The target is a NucA/NucB deoxyribonuclease domain-containing protein from Actinomycetes.

Target sequence: MPVHTIDRARFPDVASNFDNAIANGNSPIVNRLTGRANIRSNRNAAQAGLPRPDSLGTDVNGGLLSWEEYPFASTAQGGAGATTRLINRTQNTTHGRDSLWPFLRDNGVNNGDPYYVR

Starting nanobody, numbered sequentially along the chain: EVQLVESGGGLVQAGGSLGLSCSASGLTSPPLYMGWYRQAPGKQREFVARISIGGSTKYADTVKGRFTISRDNAKNTVYLQMNSLKPEDTAVYYCSSISSNGFQYWGQGTLVTVSS

Folding the sequences together gives this model.
Amino acid sequence: MPVHTIDRARFPDVASNFDNAIANGNSPIVNRLTGRANIRSNRNAAQAGLPRPDSLGTDVNGGLLSWEEYPFASTAQGGAGATTRLINRTQNTTHGRDSLWPFLRDNGVNNGDPYYVR
Amino acid sequence: EVQLVESGGGLVQAGGSLGLSCSASGLTSPPLYMGWYRQAPGKQREFVARISIGGSTKYADTVKGRFTISRDNAKNTVYLQMNSLKPEDTAVYYCSSISSNGFQYWGQGTLVTVSS
Repeated sequence: MPVHTIDRARFPDVASNFDNAIANGNSPIVNRLTGRANIRSNRNAAQAGLPRPDSLGTDVNGGLLSWEEYPFASTAQGGAGATTRLINRTQNTTHGRDSLWPFLRDNGVNNGDPYYVR
Repeated sequence: EVQLVESGGGLVQAGGSLGLSCSASGLTSPPLYMGWYRQAPGKQREFVARISIGGSTKYADTVKGRFTISRDNAKNTVYLQMNSLKPEDTAVYYCSSISSNGFQYWGQGTLVTVSS
């Protein structure tokens, strides 16, 4: 089973939300979910009732905010019941683009395949 | 440790009223938002209402006009006044808060049963 390690120096708030999610009973083992509509459905369900990030101001450095989710919206375990945190938007998008997606590609994690998060 | 504790759930007849409250402890500052969600048996958790630290409110369409959310920032407490209750309002009601550090916290829930 491939292991995605969250780089805590680069992505401290993603890591903090993961730790909180594990403490709340979310699983570190997830299954990849592909398809833009599926991922959007998970994101909408996870964020149902949450205020839009732009109405919440900026982080302490003036950076834009976004909702981080664990399990990720790109997993079968994402959606309703995911643990959420409002974090820096650039950190959130950079984790996805530069860390998670390359991990999935490079380890051949296809739709439905399991991987471990730590 | 942040804890949310709901109270006020119970059995009520259709057309009746019930007030819920939720106290947050372990916070260093008032939450940016407090709110209520509910989950009926066999259904996904759904949004009911939220209120910002500044008093701005939002309601789900299914409860608008019947439910009123309010909060006491000094006590870190949120209230939900539920009027004109219907059997479809039967659910476990969960308190939620969004703290200043961006985390969303949840209570353990309180059961509301509306009998016909």

All structures and binding changes described here are computed predictions, not experimental observations.

The first variant, G102M, is predicted to bind worse than the starting design. Gly102, in the nanobody's CDR3, makes a backbone-to-backbone hydrogen bond with Leu86 on a target strand. Methionine could in principle keep that bond, but the variant has no reliable modelled pose, so the cause is unclear. The starting design remains the template.

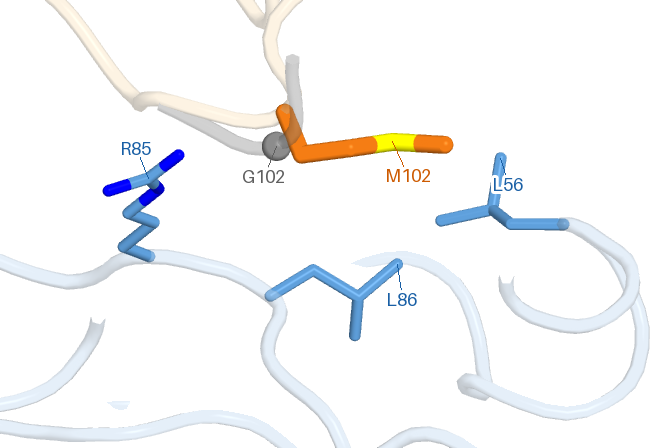
G102M near target Leu56, Arg85 and Leu86, with the old side chain gray, the new one orange and target residues blue. Only one of the repeated predictions is pictured each time, with dashes for its possible hydrogen bonds; the text goes by what most predictions agree on, which may be fewer bonds.

R50W and I98V together are predicted to be deleterious. In the template, Arg50 of CDR2 hydrogen-bonds to the backbone of target Gly49 and lies against Pro51, while Ile98 of CDR3 contacts target Pro51 and Trp67. The variant cannot be placed with confidence. Tryptophan may lack arginine's flexible reach, and valine may leave a gap, but their effects cannot be separated.

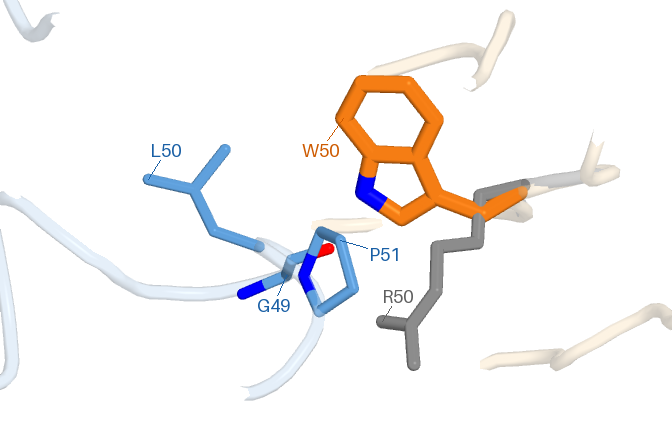
R50W by target Gly49, Leu50 and Pro51, with the variant laid onto the template's pose.

With L32H in CDR1, the nanobody is predicted to bind worse. Leu32 has no consistent contact with the target, and the variant's pose is uncertain, so the contacts offer no explanation. Leucine stays.

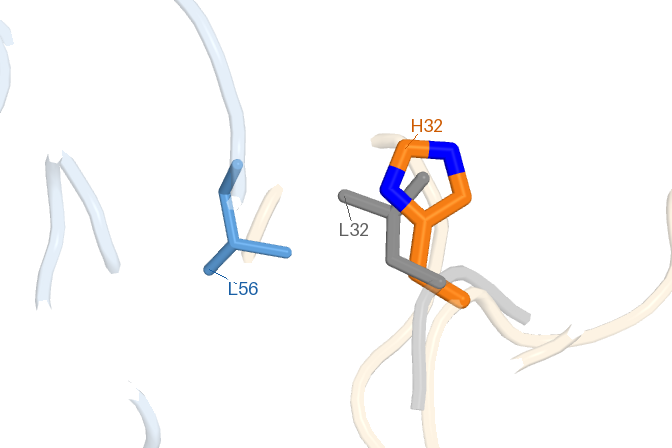
L32H, shown with target Leu56.

The combination Y33W, S99A and F103Q is predicted to bind better and becomes the template. In CDR3, Phe103 rests against target Ser16, Asn20 and Arg85, a polar patch where its ring can offer no conventional hydrogen bonds. Gln103 still lies against Asn20 and Arg85, and its amide lets it hydrogen-bond to both, to Asn17 and to the Thr84 backbone. The neighboring binder residue, Gln104, gains packing with Thr84.

In CDR1, Trp33 keeps the tyrosine's contact with target Pro51 but loses the one with Leu56. Position 99 makes no consistent target contact as either serine or alanine. Gln103 is the likeliest source of the gain, although this variant does not isolate it.

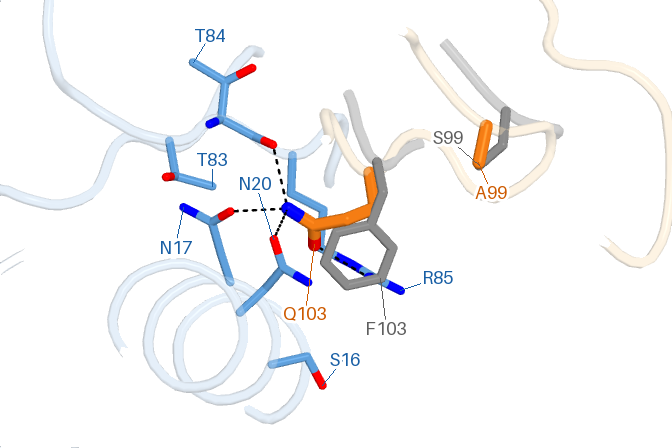
F103Q and S99A, with target Ser16, Asn17, Asn20, Thr83, Thr84 and Arg85.

Pairing W33Y with G102D gives a variant predicted to bind much worse, with no dependable pose. The template holds target Pro51 through Trp33 and Leu86 through the Gly102 backbone. Tyr33 reaches Pro51 in the starting design, so suspicion falls more on the aspartate, whose charge may be poorly accommodated beside a leucine. Neither change is kept.

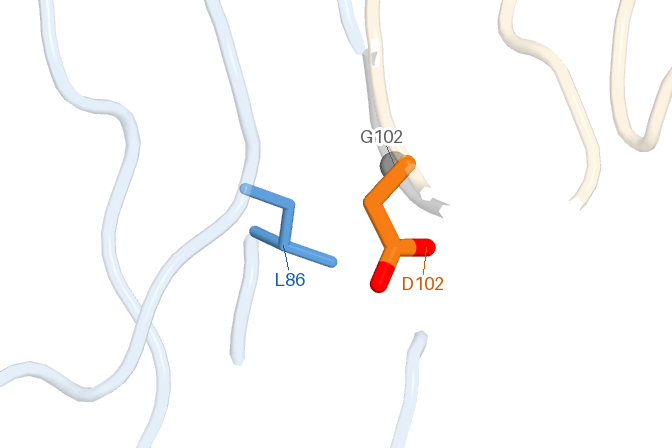
G102D beside target Leu86.

G102L alone is predicted to be deleterious. A leucine might seem a natural partner for target Leu86, which glycine engages only through its backbone, yet the modelled complex becomes unreliable. As with methionine, adding a hydrophobic side chain here is not enough, and the template is unchanged.

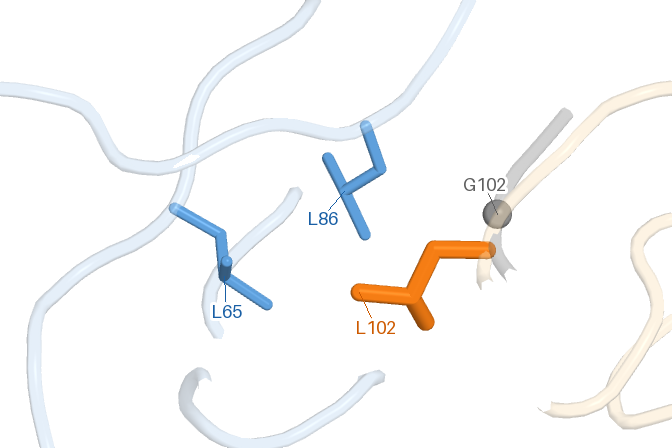
G102L near target Leu65 and Leu86.

R50G, I98R and G102T, made together, are predicted to be strongly deleterious, and the binding geometry is left unresolved. Glycine removes the side chain that contacts target Gly49 and Pro51. Arginine brings a charge to where Ile98 meets the hydrophobic target residues Leu50 and Trp67, and threonine adds branching beside the backbone bond to Leu86. Any of these could be responsible, and none is carried forward.

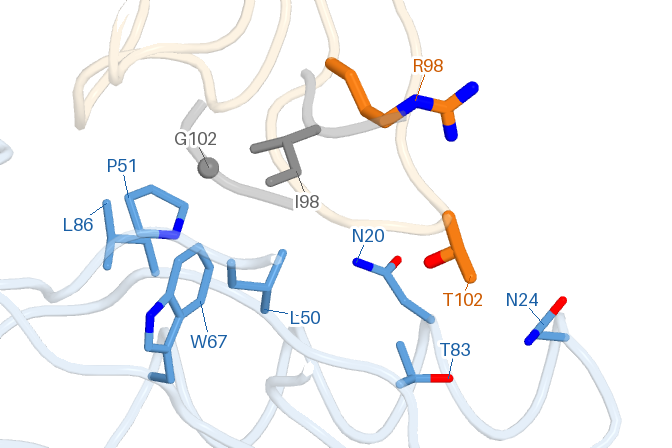
I98R and G102T, with target residues including Leu50, Pro51, Trp67 and Leu86.

For N101E with G102Y, the prediction is better binding, and both enter the template. Tyr102 keeps the backbone bond to target Leu86, sets its ring against Leu65 and Leu86, and hydrogen-bonds to the Leu56 backbone. Position 102 can therefore hold a large side chain, perhaps when a polar tip anchors it.

In CDR3, Asn101 only brushes target Arg85 and Leu86, and Glu101 only brushes Arg85. The opposite charges may help, though no salt bridge appears. Elsewhere, binder Trp33 gains contact with target Leu50, and Arg50 gains a hydrogen bond to that residue's backbone. The benefit belongs to the pair of changes.

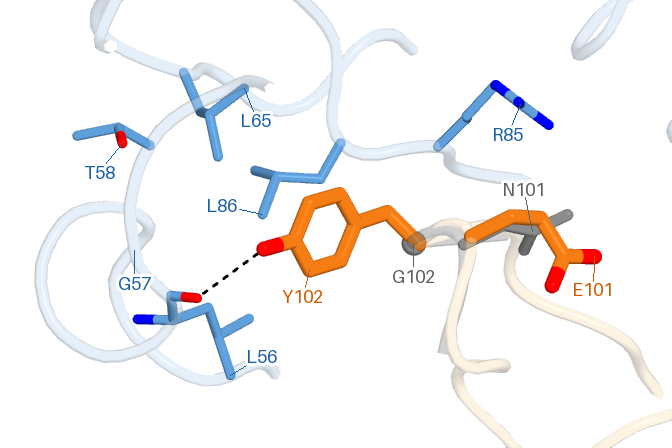
G102Y and N101E, with target Leu56, Gly57, Thr58, Leu65, Arg85 and Leu86.

The variant carrying Y102F and Y105L is predicted to bind much worse and is set aside. Phenylalanine lacks the hydroxyl available to Tyr102 for bonding to the target Leu56 backbone, while Tyr105, at the end of CDR3, only grazes target Asn20. The lost hydroxyl is a tempting explanation, but with two changes and no trustworthy pose it remains a guess.

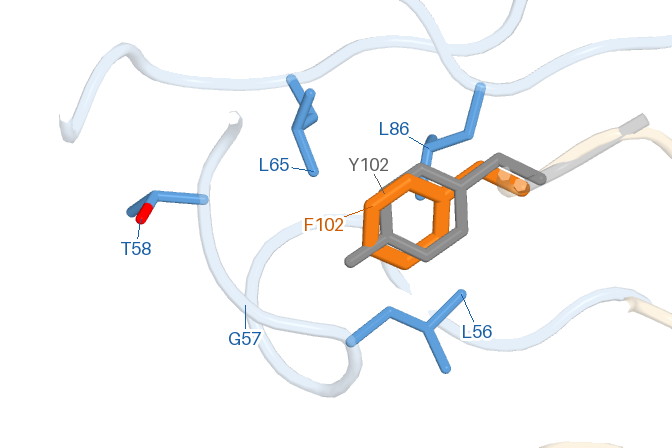
Y102F near target Leu56, Gly57, Thr58, Leu65 and Leu86.

R50K is predicted to be strongly deleterious. Lysine preserves the positive charge, the packing against target Gly49 and the hydrogen bond to its backbone, but loses the bond to the Leu50 backbone and the contact with Pro51. Binder Trp33 also lets go of Leu50, and Tyr102 of Leu56 and Leu65. Charge alone seems insufficient: arginine's broad, flat guanidinium group probably fits this target loop in a way that steadies the rest of the interface. Arg50 is retained.

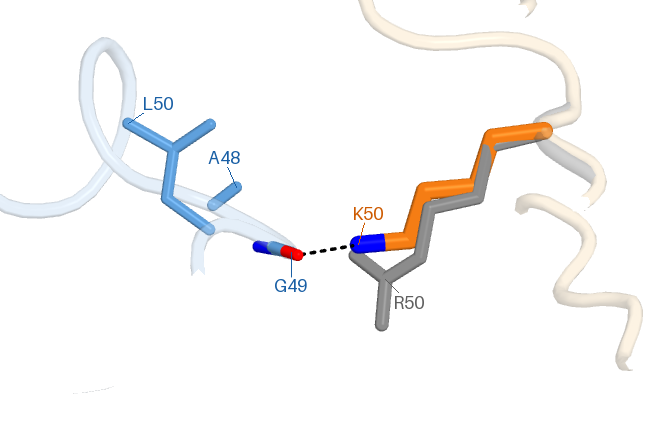
R50K by target Ala48, Gly49 and Leu50, with the old binder laid onto the new pose.

Q104S, in CDR3, is predicted to be beneficial and joins the template. Serine keeps all of glutamine's interactions with target Thr84, including the backbone pairing, so the differences lie elsewhere. Binder Ile98 gains contact with target Pro51, and framework Trp106 now lies against Gly81 and hydrogen-bonds to its backbone. In exchange, Trp33 and Arg50 lose their links to target Leu50, and Tyr102 its contact with Leu65. The shorter side chain may let the nanobody settle closer to the Gly81 loop.

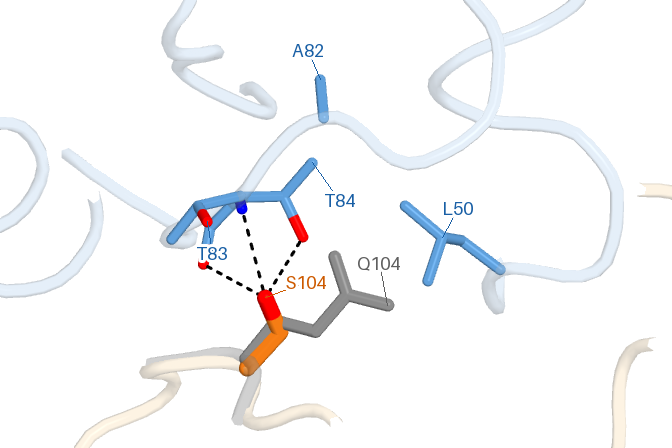
Q104S with target Leu50, Ala82, Thr83 and Thr84.

Combining I98T with S104D is predicted to make binding much worse, and no clear pose emerges. Threonine puts a hydroxyl where Ile98 meets the nonpolar surfaces of target Pro51 and Trp67. Aspartate puts a charge where Ser104 bonds to Thr84. Either could be costly to bury, and the template keeps both of its residues.

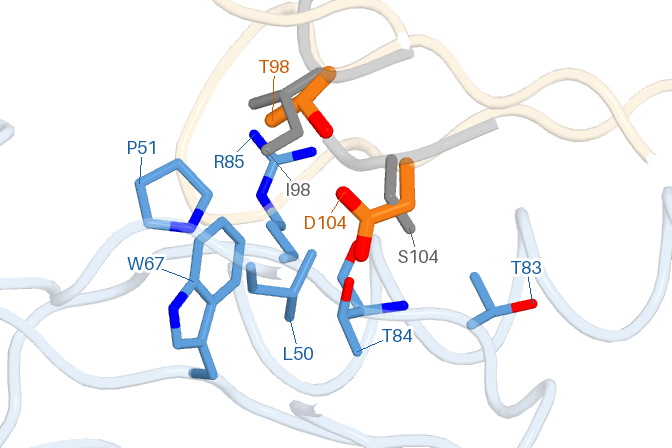
S104D and I98T laid onto the template's pose, with target Leu50, Pro51, Trp67, Thr83, Thr84 and Arg85.

Y105L, this time on its own, is predicted to bind much worse, and the complex is again poorly defined. Tyr105's light touch on target Asn20 does not explain so large an effect; the ring may instead support the shape of CDR3. This change could account for the earlier result with Y102F, so that variant says little about the Tyr102 hydroxyl. Tyr105 stays.

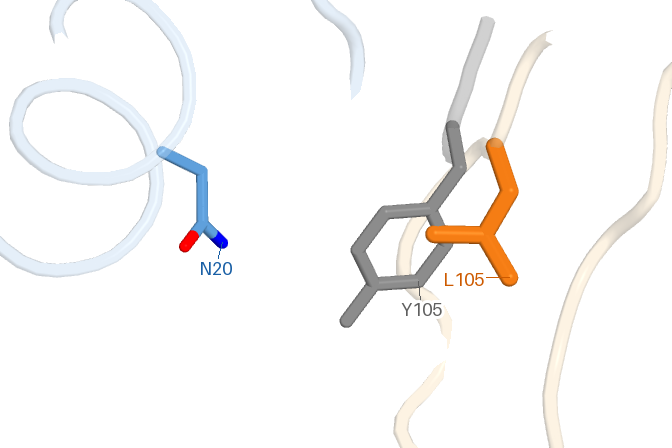
Y105L beside target Asn20.

The change R50I is predicted to be strongly deleterious and is not adopted. Isoleucine's side chain cannot replace Arg50's hydrogen bond to the target Gly49 backbone, and may be too short to cover Gly49 and Pro51. The variant's placement is uncertain, but the result agrees with lysine's in suggesting a need for arginine's particular shape and bonding.

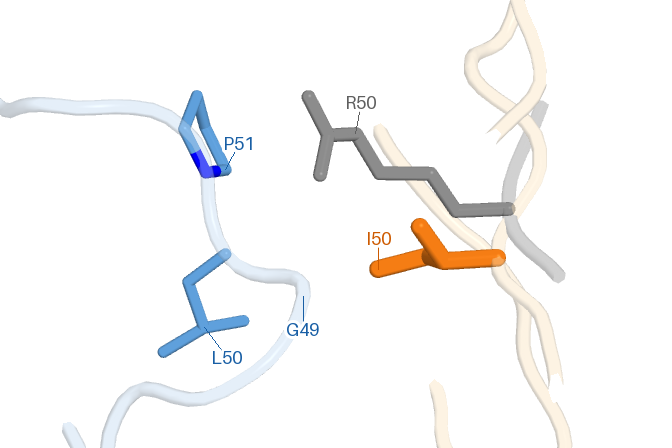
R50I near target Gly49, Leu50 and Pro51.

W33Y and Y102G restore two starting residues, and the variant is predicted to bind better, making it the template. Tyr33 keeps the contact with target Pro51 but not the one Trp33 makes by now with Leu56. Gly102 keeps the backbone bond to Leu86 while giving up the ring's packing and the hydrogen bond to Leu56.

Lost contacts do not explain a gain, though smaller residues may suit the fit adopted with Ser104. Neither large aromatic is needed in this background, and the earlier loss with W33Y and G102D now points more firmly to the aspartate.

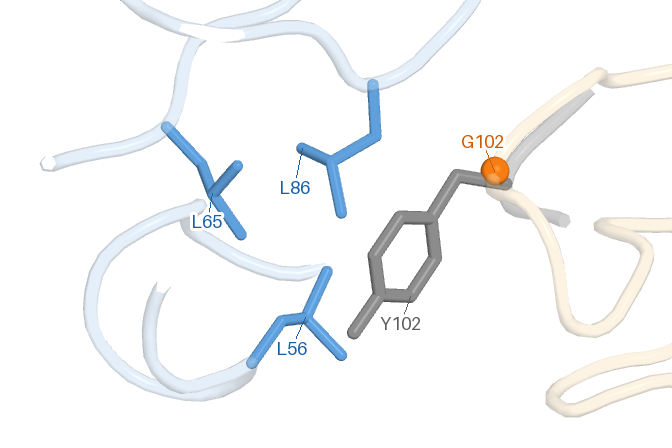
Y102G with target Leu56, Leu65 and Leu86.

Reverting three more positions, with E101N, Q103F and S104Q, is predicted to be strongly deleterious. Phe103 returns to target Ser16, Asn20 and Arg85 without glutamine's hydrogen bonds to Asn17, Arg85 and the Thr84 backbone. Gln104 still pairs with Thr84, but framework Arg45 loses contact with target Gly81, and Trp106 loses its bond to the Ala82 backbone.

Asn101 gains a backbone hydrogen bond to target Arg85 and Tyr33 regains Leu56, evidently without compensating. This variant is the starting design plus S99A, so the three reverted positions matter as a group, and the template keeps them as they were.

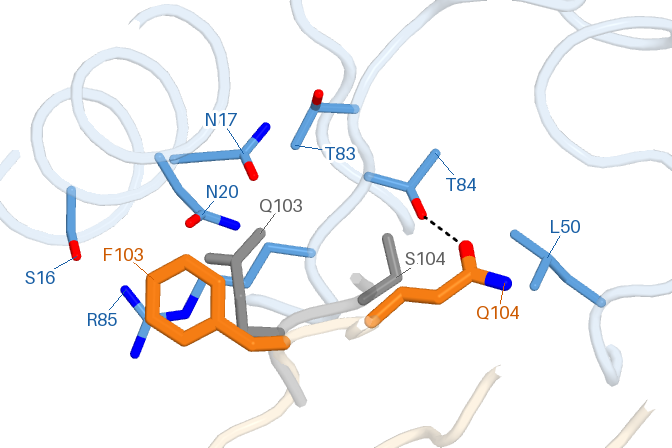
Q103F and S104Q, with target residues including Ser16, Asn17, Asn20, Thr84 and Arg85.

With I98A, G102T and S104N, the nanobody is predicted to bind much worse and has no well-defined pose. Alanine removes most of the side chain that meets target Pro51 and Trp67. Threonine and asparagine add bulk at the positions whose backbones pair with target Leu86 and Thr84. The effects cannot be apportioned, and the template stands.

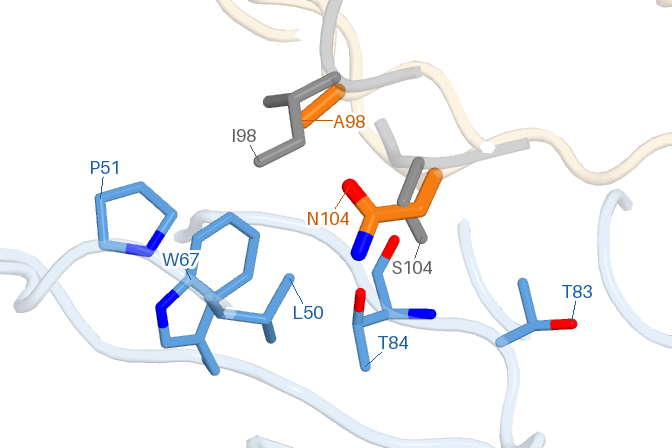
S104N and I98A laid onto the template's pose, with target Leu50, Pro51, Trp67, Thr83 and Thr84.

R50K together with S104F is predicted to be strongly deleterious, with the pose again in doubt. Replacing Arg50, which holds target Gly49 and Pro51, with lysine is already unfavorable alone. Phenylalanine also removes the serine hydroxyl next to target Thr84 and may crowd the strand, but its own cost is unknown. Neither change is kept.

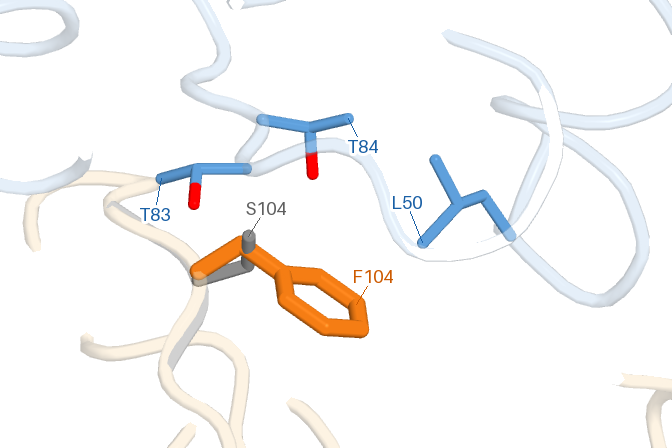
S104F laid onto the template's pose, with target Leu50, Thr83 and Thr84.

The best design overall is the template left by W33Y and Y102G. It differs from the start by S99A, N101E, F103Q and Q104S, has a confidently modelled interface, and is predicted to bind much better.

Final sequence: EVQLVESGGGLVQAGGSLGLSCSASGLTSPPLYMGWYRQAPGKQREFVARISIGGSTKYADTVKGRFTISRDNAKNTVYLQMNSLKPEDTAVYYCSSIASEGQSYWGQGTLVTVSS

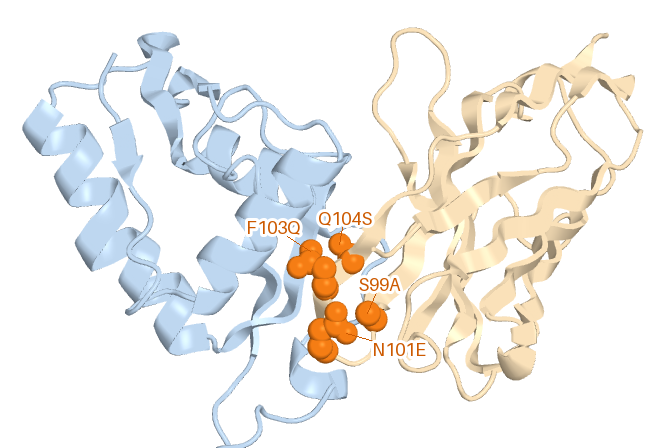
The final complex, with the target pale blue, the nanobody pale orange and side chains that differ from the start as orange spheres.

The predictions favor a CDR3 that pairs its backbone with the target strand, at Leu86 through position 102 and at Thr84 through position 104. Glycine suffices at 102, with tyrosine workable in one background. At 103 they favor glutamine, which can hydrogen-bond with target Asn17, Arg85 and Thr84, and at 104 a small, neutral serine. Glu101 and Ala99 accompany gains but have no demonstrated benefit of their own.

At the target's Ala48 to Pro51 loop, the predictions favor Arg50 bonding to the Gly49 backbone, an aromatic residue at 33 against Pro51, and hydrophobic Ile98 between Pro51 and Trp67. The framework also takes part: Tyr37 and Phe47 meet this loop, while Gln44, Arg45 and Trp106 meet the target's Ala80 to Ala82 loop.

The clearest changes to avoid are lysine or isoleucine at 50, methionine or leucine at 102, leucine at 105 and histidine at 32. Smaller or polar residues at 98, aspartate or threonine at 102, and aspartate, asparagine or phenylalanine at 104 are also disfavored, though only on the evidence of combined changes.